Designing a minibinder against a PadR family transcriptional regulator

Our target is a transcriptional regulator of the PadR family, with this sequence: MNRNPQLPLTETVYYILLALIEPAHGYVIMSRVEAMSDGAVRLAPGTLYGALENLVKQRLIVRVESPDPRRKVYVITQEGYATLAQDAERMSHMVRIFEQTRGGAQHS

We start from a minibinder of 94 residues: MSRKEFLKEFKEIIKEAKKLVKESKYSEETKKRLLKALSELEKKVAKEPIPKSSKEKSDDYMSFLVEYYADQFSENSDAIFDILDEAKKKRAKQ

A model of the two together, with the target as the first chain:
């Protein structure tokens, strides 16, 4: 019964962590999130900053050095990736149960 | 830093940056684009929520907003970074 207390992730946090599997800075992060979510997730830069600050505090992402030191580059941590993977597995299970249940209802 | 103090500080940084552009060796066409971009940057930052915060956190947030909006300008983003960085350095020495 040891579910990760950080789960479930919000949709916004889920896509931010996905976008940060490769290093990125602010505008690039939001561009990736928007593309991956088919436009469903889009944040104002102030909201994005708050989300990134919170994820750094939780150690799910970290700021790293970049070729341009003026840029604030983030990347997912090992803990962040594990959390992301656990949430993906949680959702995969939910999808499987839905399909099993729906398959029983669609016998006509 | 209050919202009023934040925006005043950013306005002074933009003012110094515009001075640096006018004194630069860029072509007149490039100067026009940079001055327009700096004015647009000021407008965009002024529309953001700016909660009261420590000086350190406010400076970090200001830098994030500048980075974000400068990248949104497809041309001359590196020039905008260089100019704003130099403007901040000059203000810090004052």
């Amino acid at each position: 019964m040891n579910r990760n207390p950080q789960l479930p992730l919000t949709e916004t946090v889920y896509y931010i962590l996905l976008a940060l599997i490769e290093p990125a800075h602010g505008y690039v992060i939001m561009s990736r999130v928007e593309a991956m979510s088919d436009g469903a997730v889009r944040l104002a830069p102030g909201t994005l900053y708050g989300a990134l600050e919170n994820l750094v505090k939780q150690r799910l992402i970290v700021r790293v050095e970049s070729p341009d030191p003026r840029r604030k580059v983030y990347v997912i941590t090992q803990e962040g990736y594990a959390t992301l993977a656990q949430d993906a597995e949680r959702m995969s299970h939910m999808v499987r149960i839905f399909e099993q249940t729906r398959g029983g209802a669609q016998h006509s | 830093m209050s919202r009023k103090e934040f925006l005043k500080e950013f306005k002074e940084i933009i003012k110094e940056a515009k001075k640096l552009v006018k004194e630069s060796k860029y072509s007149e066409e490039t100067k026009k684009r940079l001055l327009k971009a700096l004015s647009e940057l000021e407008k965009k930052v002024a529309k953001e929520p700016i909660p009261k915060s420590s000086k350190e956190k406010s400076d970090d947030y200001m830098s994030f907003l500048v980075e974000y909006y400068a990248d949104q300008f497809s041309e001359n983003s590196d020039a905008i970074f260089d100019i704003l960085d130099e403007a901040k350095k000059k203000r810090a020495k004052q």

Let's begin with the site. The target's helices offer a largely nonpolar surface made of G26, Y27, M30, P45, G46, L48, Y49 and L52. Alongside it lie H25 and the positively charged R63, R70, R71 and K72. The binder lays its third helix across this surface, while its fourth helix meets the target loop carrying R70 and R71. All structures and outcomes here are computed rather than measured, so experiments might show something different.

Our first trial is K57N/F64D, both in the binder's third helix. K57 only grazes the target's Y49, while F64 nestles among G26, P45, L48, Y49, L52 and K72. The interface after these swaps is predicted to be far less stable. The binder has no reliable placement, probably because a charge suits that nonpolar pocket poorly, though we can't separate the two swaps.

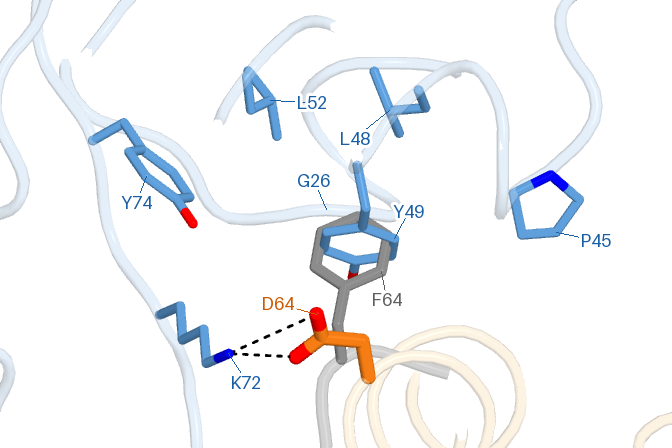
F64D among target residues including P45, L48, Y49 and L52, with the old side chain gray, the new one orange and the target's residues blue. The close-ups each come from a single predicted structure, whose polar contacts are dashed; the discussion ignores those that don't recur across predictions.

Next, F64Q replaces that same pocket-filling ring on its own. This is likely a far poorer binder than the starting design. Again, no convincing bound arrangement emerges. Glutamine is neutral, which suggests that losing the ring's nonpolar packing is damaging even without adding a charge.

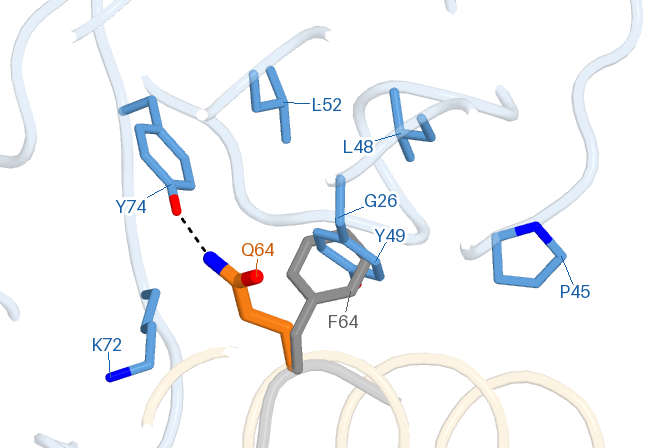
F64Q with the target's G26, P45, L48, Y49, L52, K72 and Y74.

Now take K57L, at the binder lysine that brushes the target's Y49. Predicted binding is weaker. The leucine finds no lasting contact with the target. Perhaps the lysine's charge is useful here, but so faint a contact explains little.

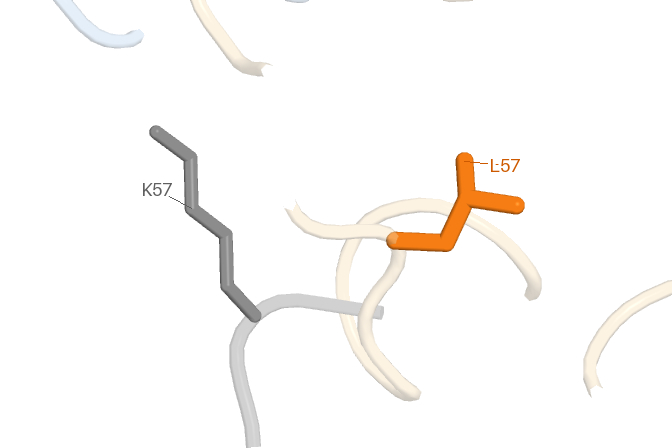
K57L, with the old binder laid onto the new pose.

Still working from the starting design, we try Q72I/E86K. The binder's Q72 rests against the target's Y27, while E86, in the fourth helix, has no regular partner on the target. The pair is expected to weaken the complex greatly, and the binder's position becomes uncertain. Isoleucine may fit badly beside Y27, or the added positive charge may be unwelcome at this basic site.

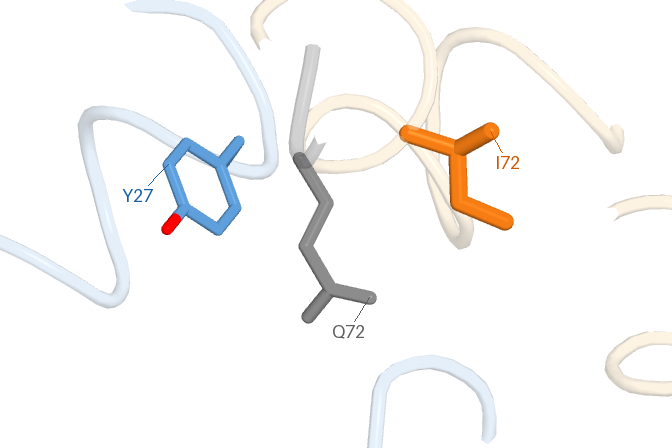
Q72I beside the target's Y27, with the variant laid onto the earlier design's pose.

With N76D/F81L, both swaps are in the binder's fourth helix. N76 makes no sustained target contact, and F81 lies against the target's R70 and R71. The modelled interface is more stable, so this becomes the best design so far and we carry both swaps forward. L81 still meets both arginines, and D76 has no steady partner. Nearby, the binder's S77 gains a hydrogen bond to R71, and its E67 moves its salt bridge from R71 to K72, although its D85 loses touch with R70. A smaller side chain may let these neighbors settle, and extra negative charge may suit the basic loop, but neither swap can take the credit alone.

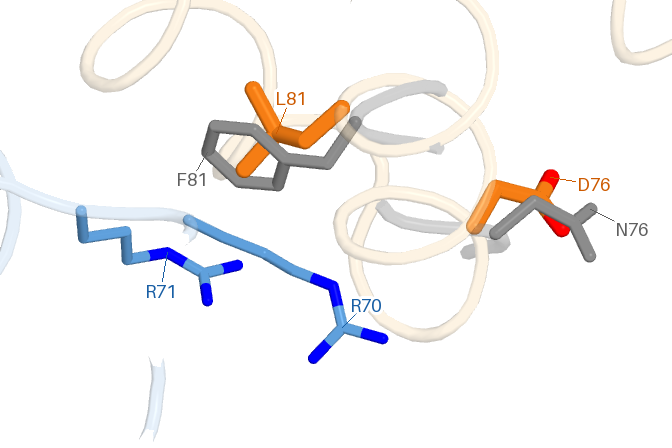
N76D/F81L with the target's R70 and R71.

Back in the third helix, we have Y61P/E67M. The binder's Y61 covers the target's G46 and Y49. Its E67 lies along R70 and R71 and holds K72 through a salt bridge and a hydrogen bond to the backbone. This variant likely binds far more poorly than the best design so far. P61 keeps only Y49, M67 loses both links to K72, and the binder's D60 lets go of Y49 and R63. Proline probably distorts the helix, while methionine cannot replace the carboxylate's polar bonds.

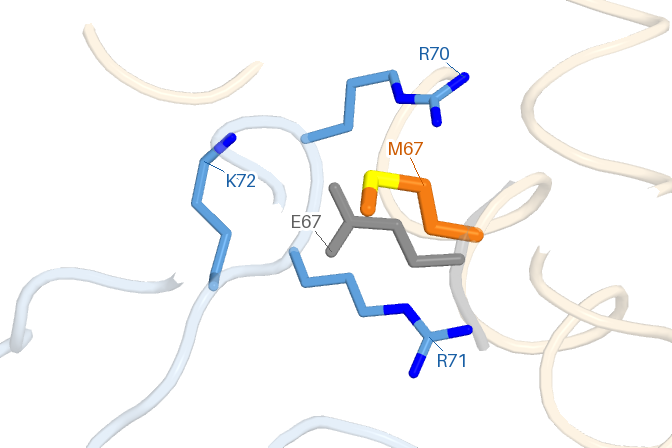
E67M with the target's R70, R71 and K72.

What about Y61L, a single swap of the tyrosine that covers the target's G46 and Y49? Computed binding is much weaker, and the binder can't be placed with confidence. Leucine is comfortable in helices, so the missing tyrosine is the likelier cause. Glycine leaves its backbone exposed, and a flat ring may cover that better than leucine or proline does.

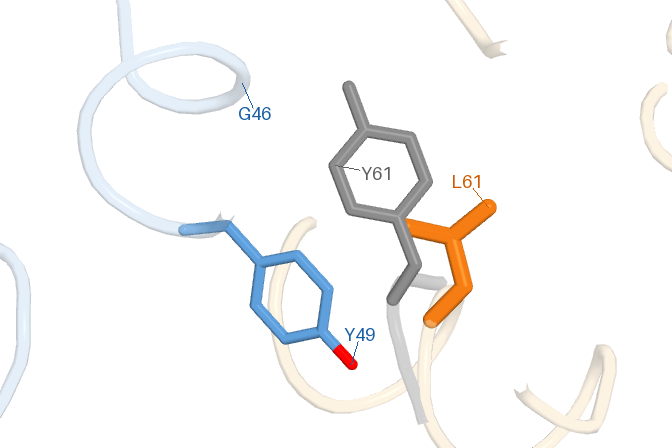
Y61L near the target's G46 and Y49, with the variant laid onto the earlier design's pose.

In Y69R/S77F, we change a binder tyrosine that leans on the target's P45 and the serine that hydrogen-bonds to R71. We expect a much weaker complex from this pair. No dependable pose appears. Plausibly, arginine brings an unwanted positive charge and phenylalanine removes a useful hydrogen bond, but either could dominate.

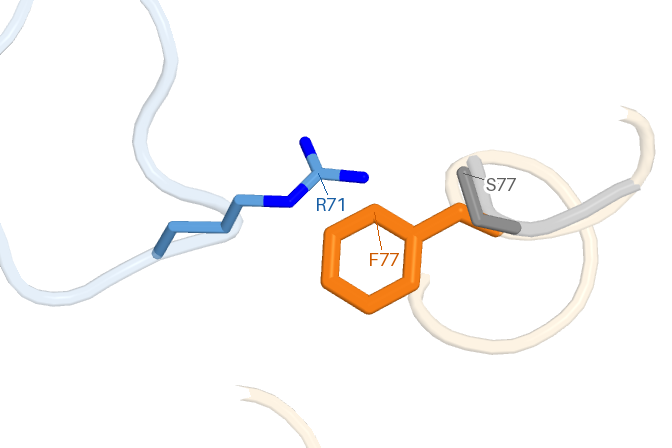
S77F beside the target's R71, with the variant laid onto the earlier design's pose.

The next trial is L65K/E67D. The binder's L65 touches the target's P45, and E67, you'll recall, runs past R70 and R71 to K72. The predicted interface is far less stable. K65 hardly reaches P45, and D67 bonds to H25 and R71 instead of K72. Aspartate keeps the charge but is one carbon shorter, so reach may matter, though the lost leucine packing could matter as much.

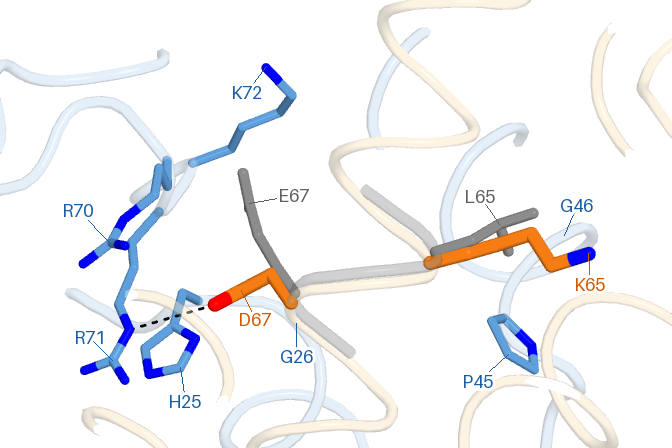
L65K/E67D with target residues including H25, P45, R71 and K72.

Now F64D returns by itself, on the best design so far, where the ring contacts the target's G26, L48, Y49, L52 and K72. The result is likely a far poorer binder. D64 keeps Y49 and even forms a salt bridge with K72, but it gives up G26, L48 and L52, and the binder's D60 loses Y49 and R63. A new salt bridge apparently cannot pay for leaving a nonpolar pocket unfilled.

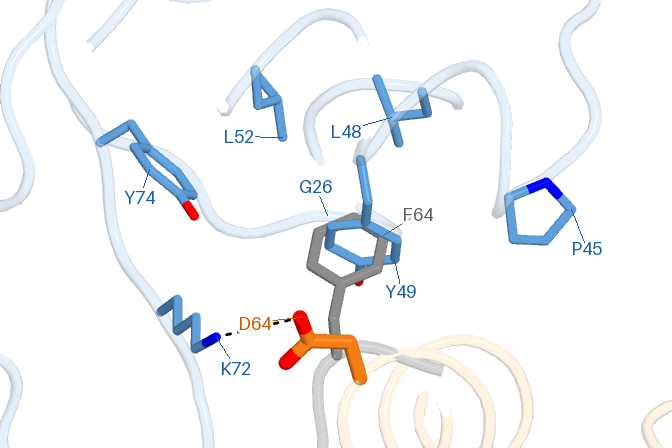
F64D with the target's G26, P45, L48, Y49, L52, K72 and Y74.

E67K/D71N changes two acids in the binder's third helix. E67 holds the target's K72, while D71 hydrogen-bonds to H25, rests on Y27 and pairs with the charge of R71. Binding is predicted to be much weaker. K67 touches only R70, and N71 stays against its partners but has a hydrogen bond to R71 in place of the salt bridge. The likely problem is a poorer charge match with the basic loop.

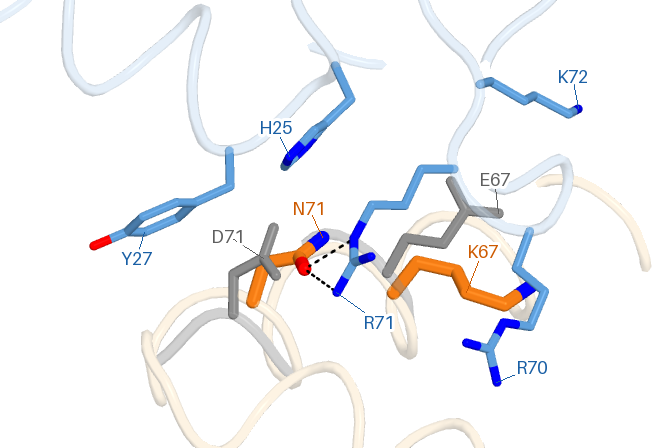
E67K/D71N with the target's H25, Y27, R70, R71 and K72.

Next comes Y68T, in the same helix. This tyrosine spreads across the target's G26, Y27, M30 and P45. The swap is expected to strengthen the complex, so it joins N76D/F81L in the best design so far. Threonine touches only G26 and P45, and the binder's E48 also stops leaning on P45. The contacts alone don't explain the gain. One possibility is that a compact side chain lets the helix sit with less strain.

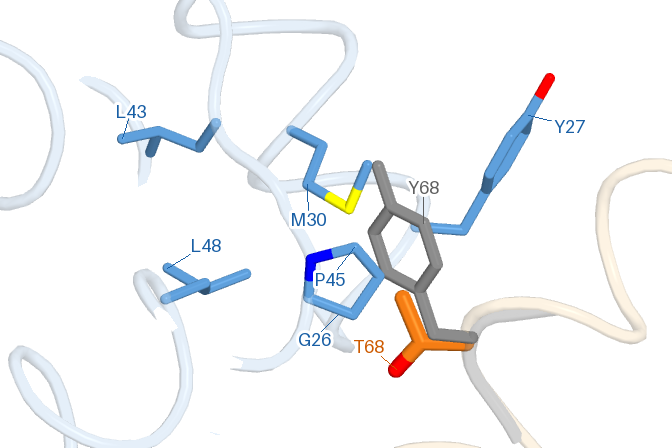
Y68T with the target's G26, Y27, M30, L43, P45 and L48.

From there we try T68F/S77E. The binder's T68 sits against the target's G26 and P45, and its S77 hydrogen-bonds to R71. The computed interface is less stable. F68 recovers Y27 and M30, and E77 forms a salt bridge with R71, but the binder's D71 loses its hydrogen bond to H25. That fits the idea that bulk at 68 has a cost, though S77E may contribute.

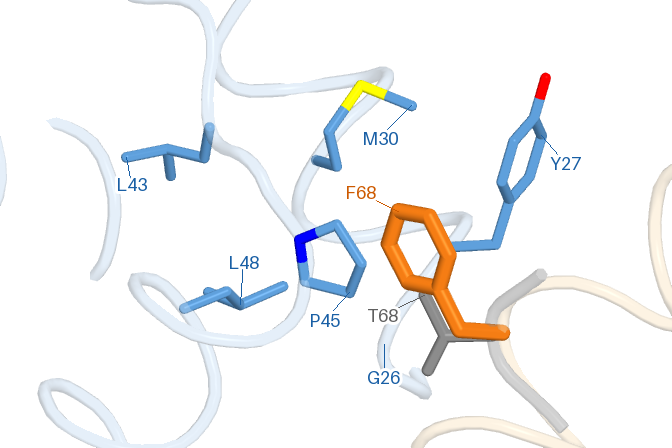
T68F with target residues including G26, Y27, M30 and P45.

Now consider D60N, earlier in the third helix. This aspartate lies against the target's Y49, hydrogen-bonds to it and forms a salt bridge with R63, but it also sits near the negative E53. The variant is likely a poorer binder than the best design so far. Asparagine only skims Y49 and loses R63, and a salt bridge between the binder's K57 and the target's E53 goes too. The acid's bonds seem to outweigh any repulsion from E53.

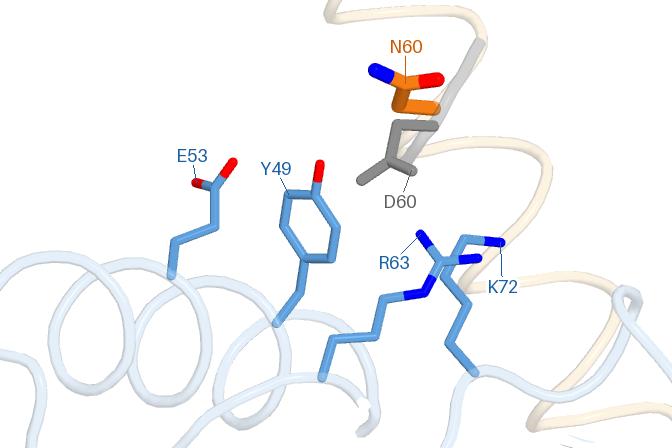
D60N with the target's Y49, E53, R63 and K72.

With T68M/Q72E, we swap the threonine beside the target's G26 and P45, and the glutamine resting on Y27. This pair is expected to weaken the complex. Methionine reaches further, adding Y27, M30 and L48, while E72 scarcely meets Y27. Extra contact at 68 again comes with no overall gain, although the loosened packing at 72 could be responsible.

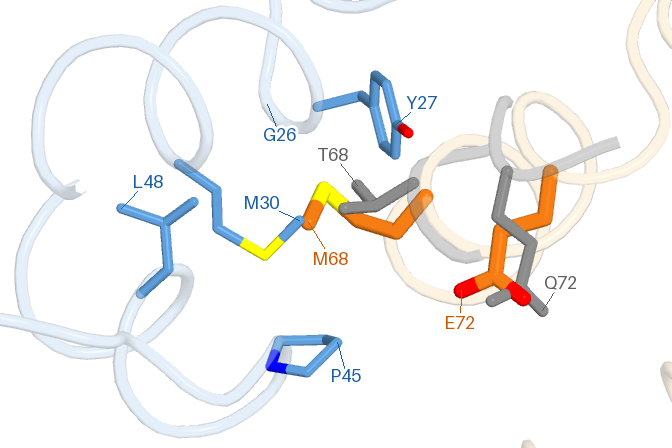
T68M/Q72E with the target's G26, Y27, M30, P45 and L48.

D60W replaces the binder aspartate that bonds to the target's Y49 and R63. The modelled interface is far less stable. Tryptophan lies against Y49, R63 and K72 without those polar bonds, and the binder's E67 loses its hydrogen bond to the backbone of K72. Taken with D60N, this suggests that the carboxylate matters and that a large ring also disturbs its neighbors.

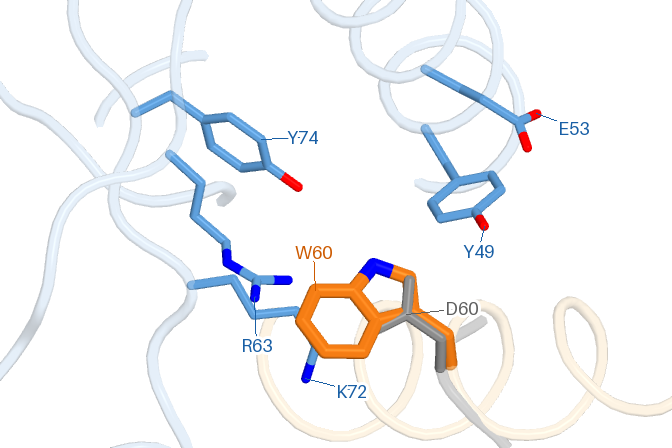
D60W with the target's Y49, E53, R63, K72 and Y74.

So the best design overall carries Y68T/N76D/F81L. It is predicted to bind far better than the starting design, with a confidently modelled interface.

Here is its sequence: MSRKEFLKEFKEIIKEAKKLVKESKYSEETKKRLLKALSELEKKVAKEPIPKSSKEKSDDYMSFLVETYADQFSEDSDAILDILDEAKKKRAKQ

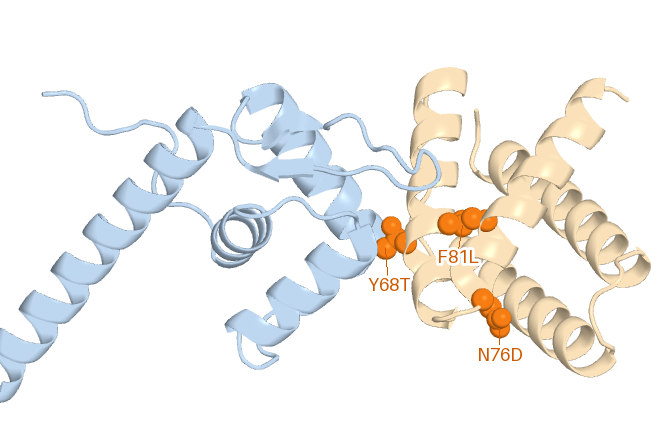
The whole final complex, with the target pale blue, the binder pale orange and the side chains changed by Y68T/N76D/F81L as orange spheres.

What does this target want from a binder? The predictions favor an aromatic core on the third helix, with F64 in the pocket around the target's L48, Y49 and L52, and Y61 over G46 and Y49. They also favor keeping the binder's L65 and Y69 against P45 and its Q72 against Y27, though that evidence comes from paired swaps. At binder position 68, they prefer compact threonine to tyrosine.

Around that core, they favor matching charges. The binder's D60 pairs with the target's R63, and its K57 with E53. Paired swaps also support a glutamate at 67 to reach K72 and an aspartate at 71 for H25 and R71. On the fourth helix, the favored combination is aspartate at 76 with leucine at 81, while the binder's S77, D78 and D82 engage the loop's arginines.

They steer us away from polar residues at 64, from losing the ring at 61, and from removing the acids that face the target's basic residues. And they give little reason to add bulk at 60 or 68, where a side chain can touch more of the target without improving predicted binding.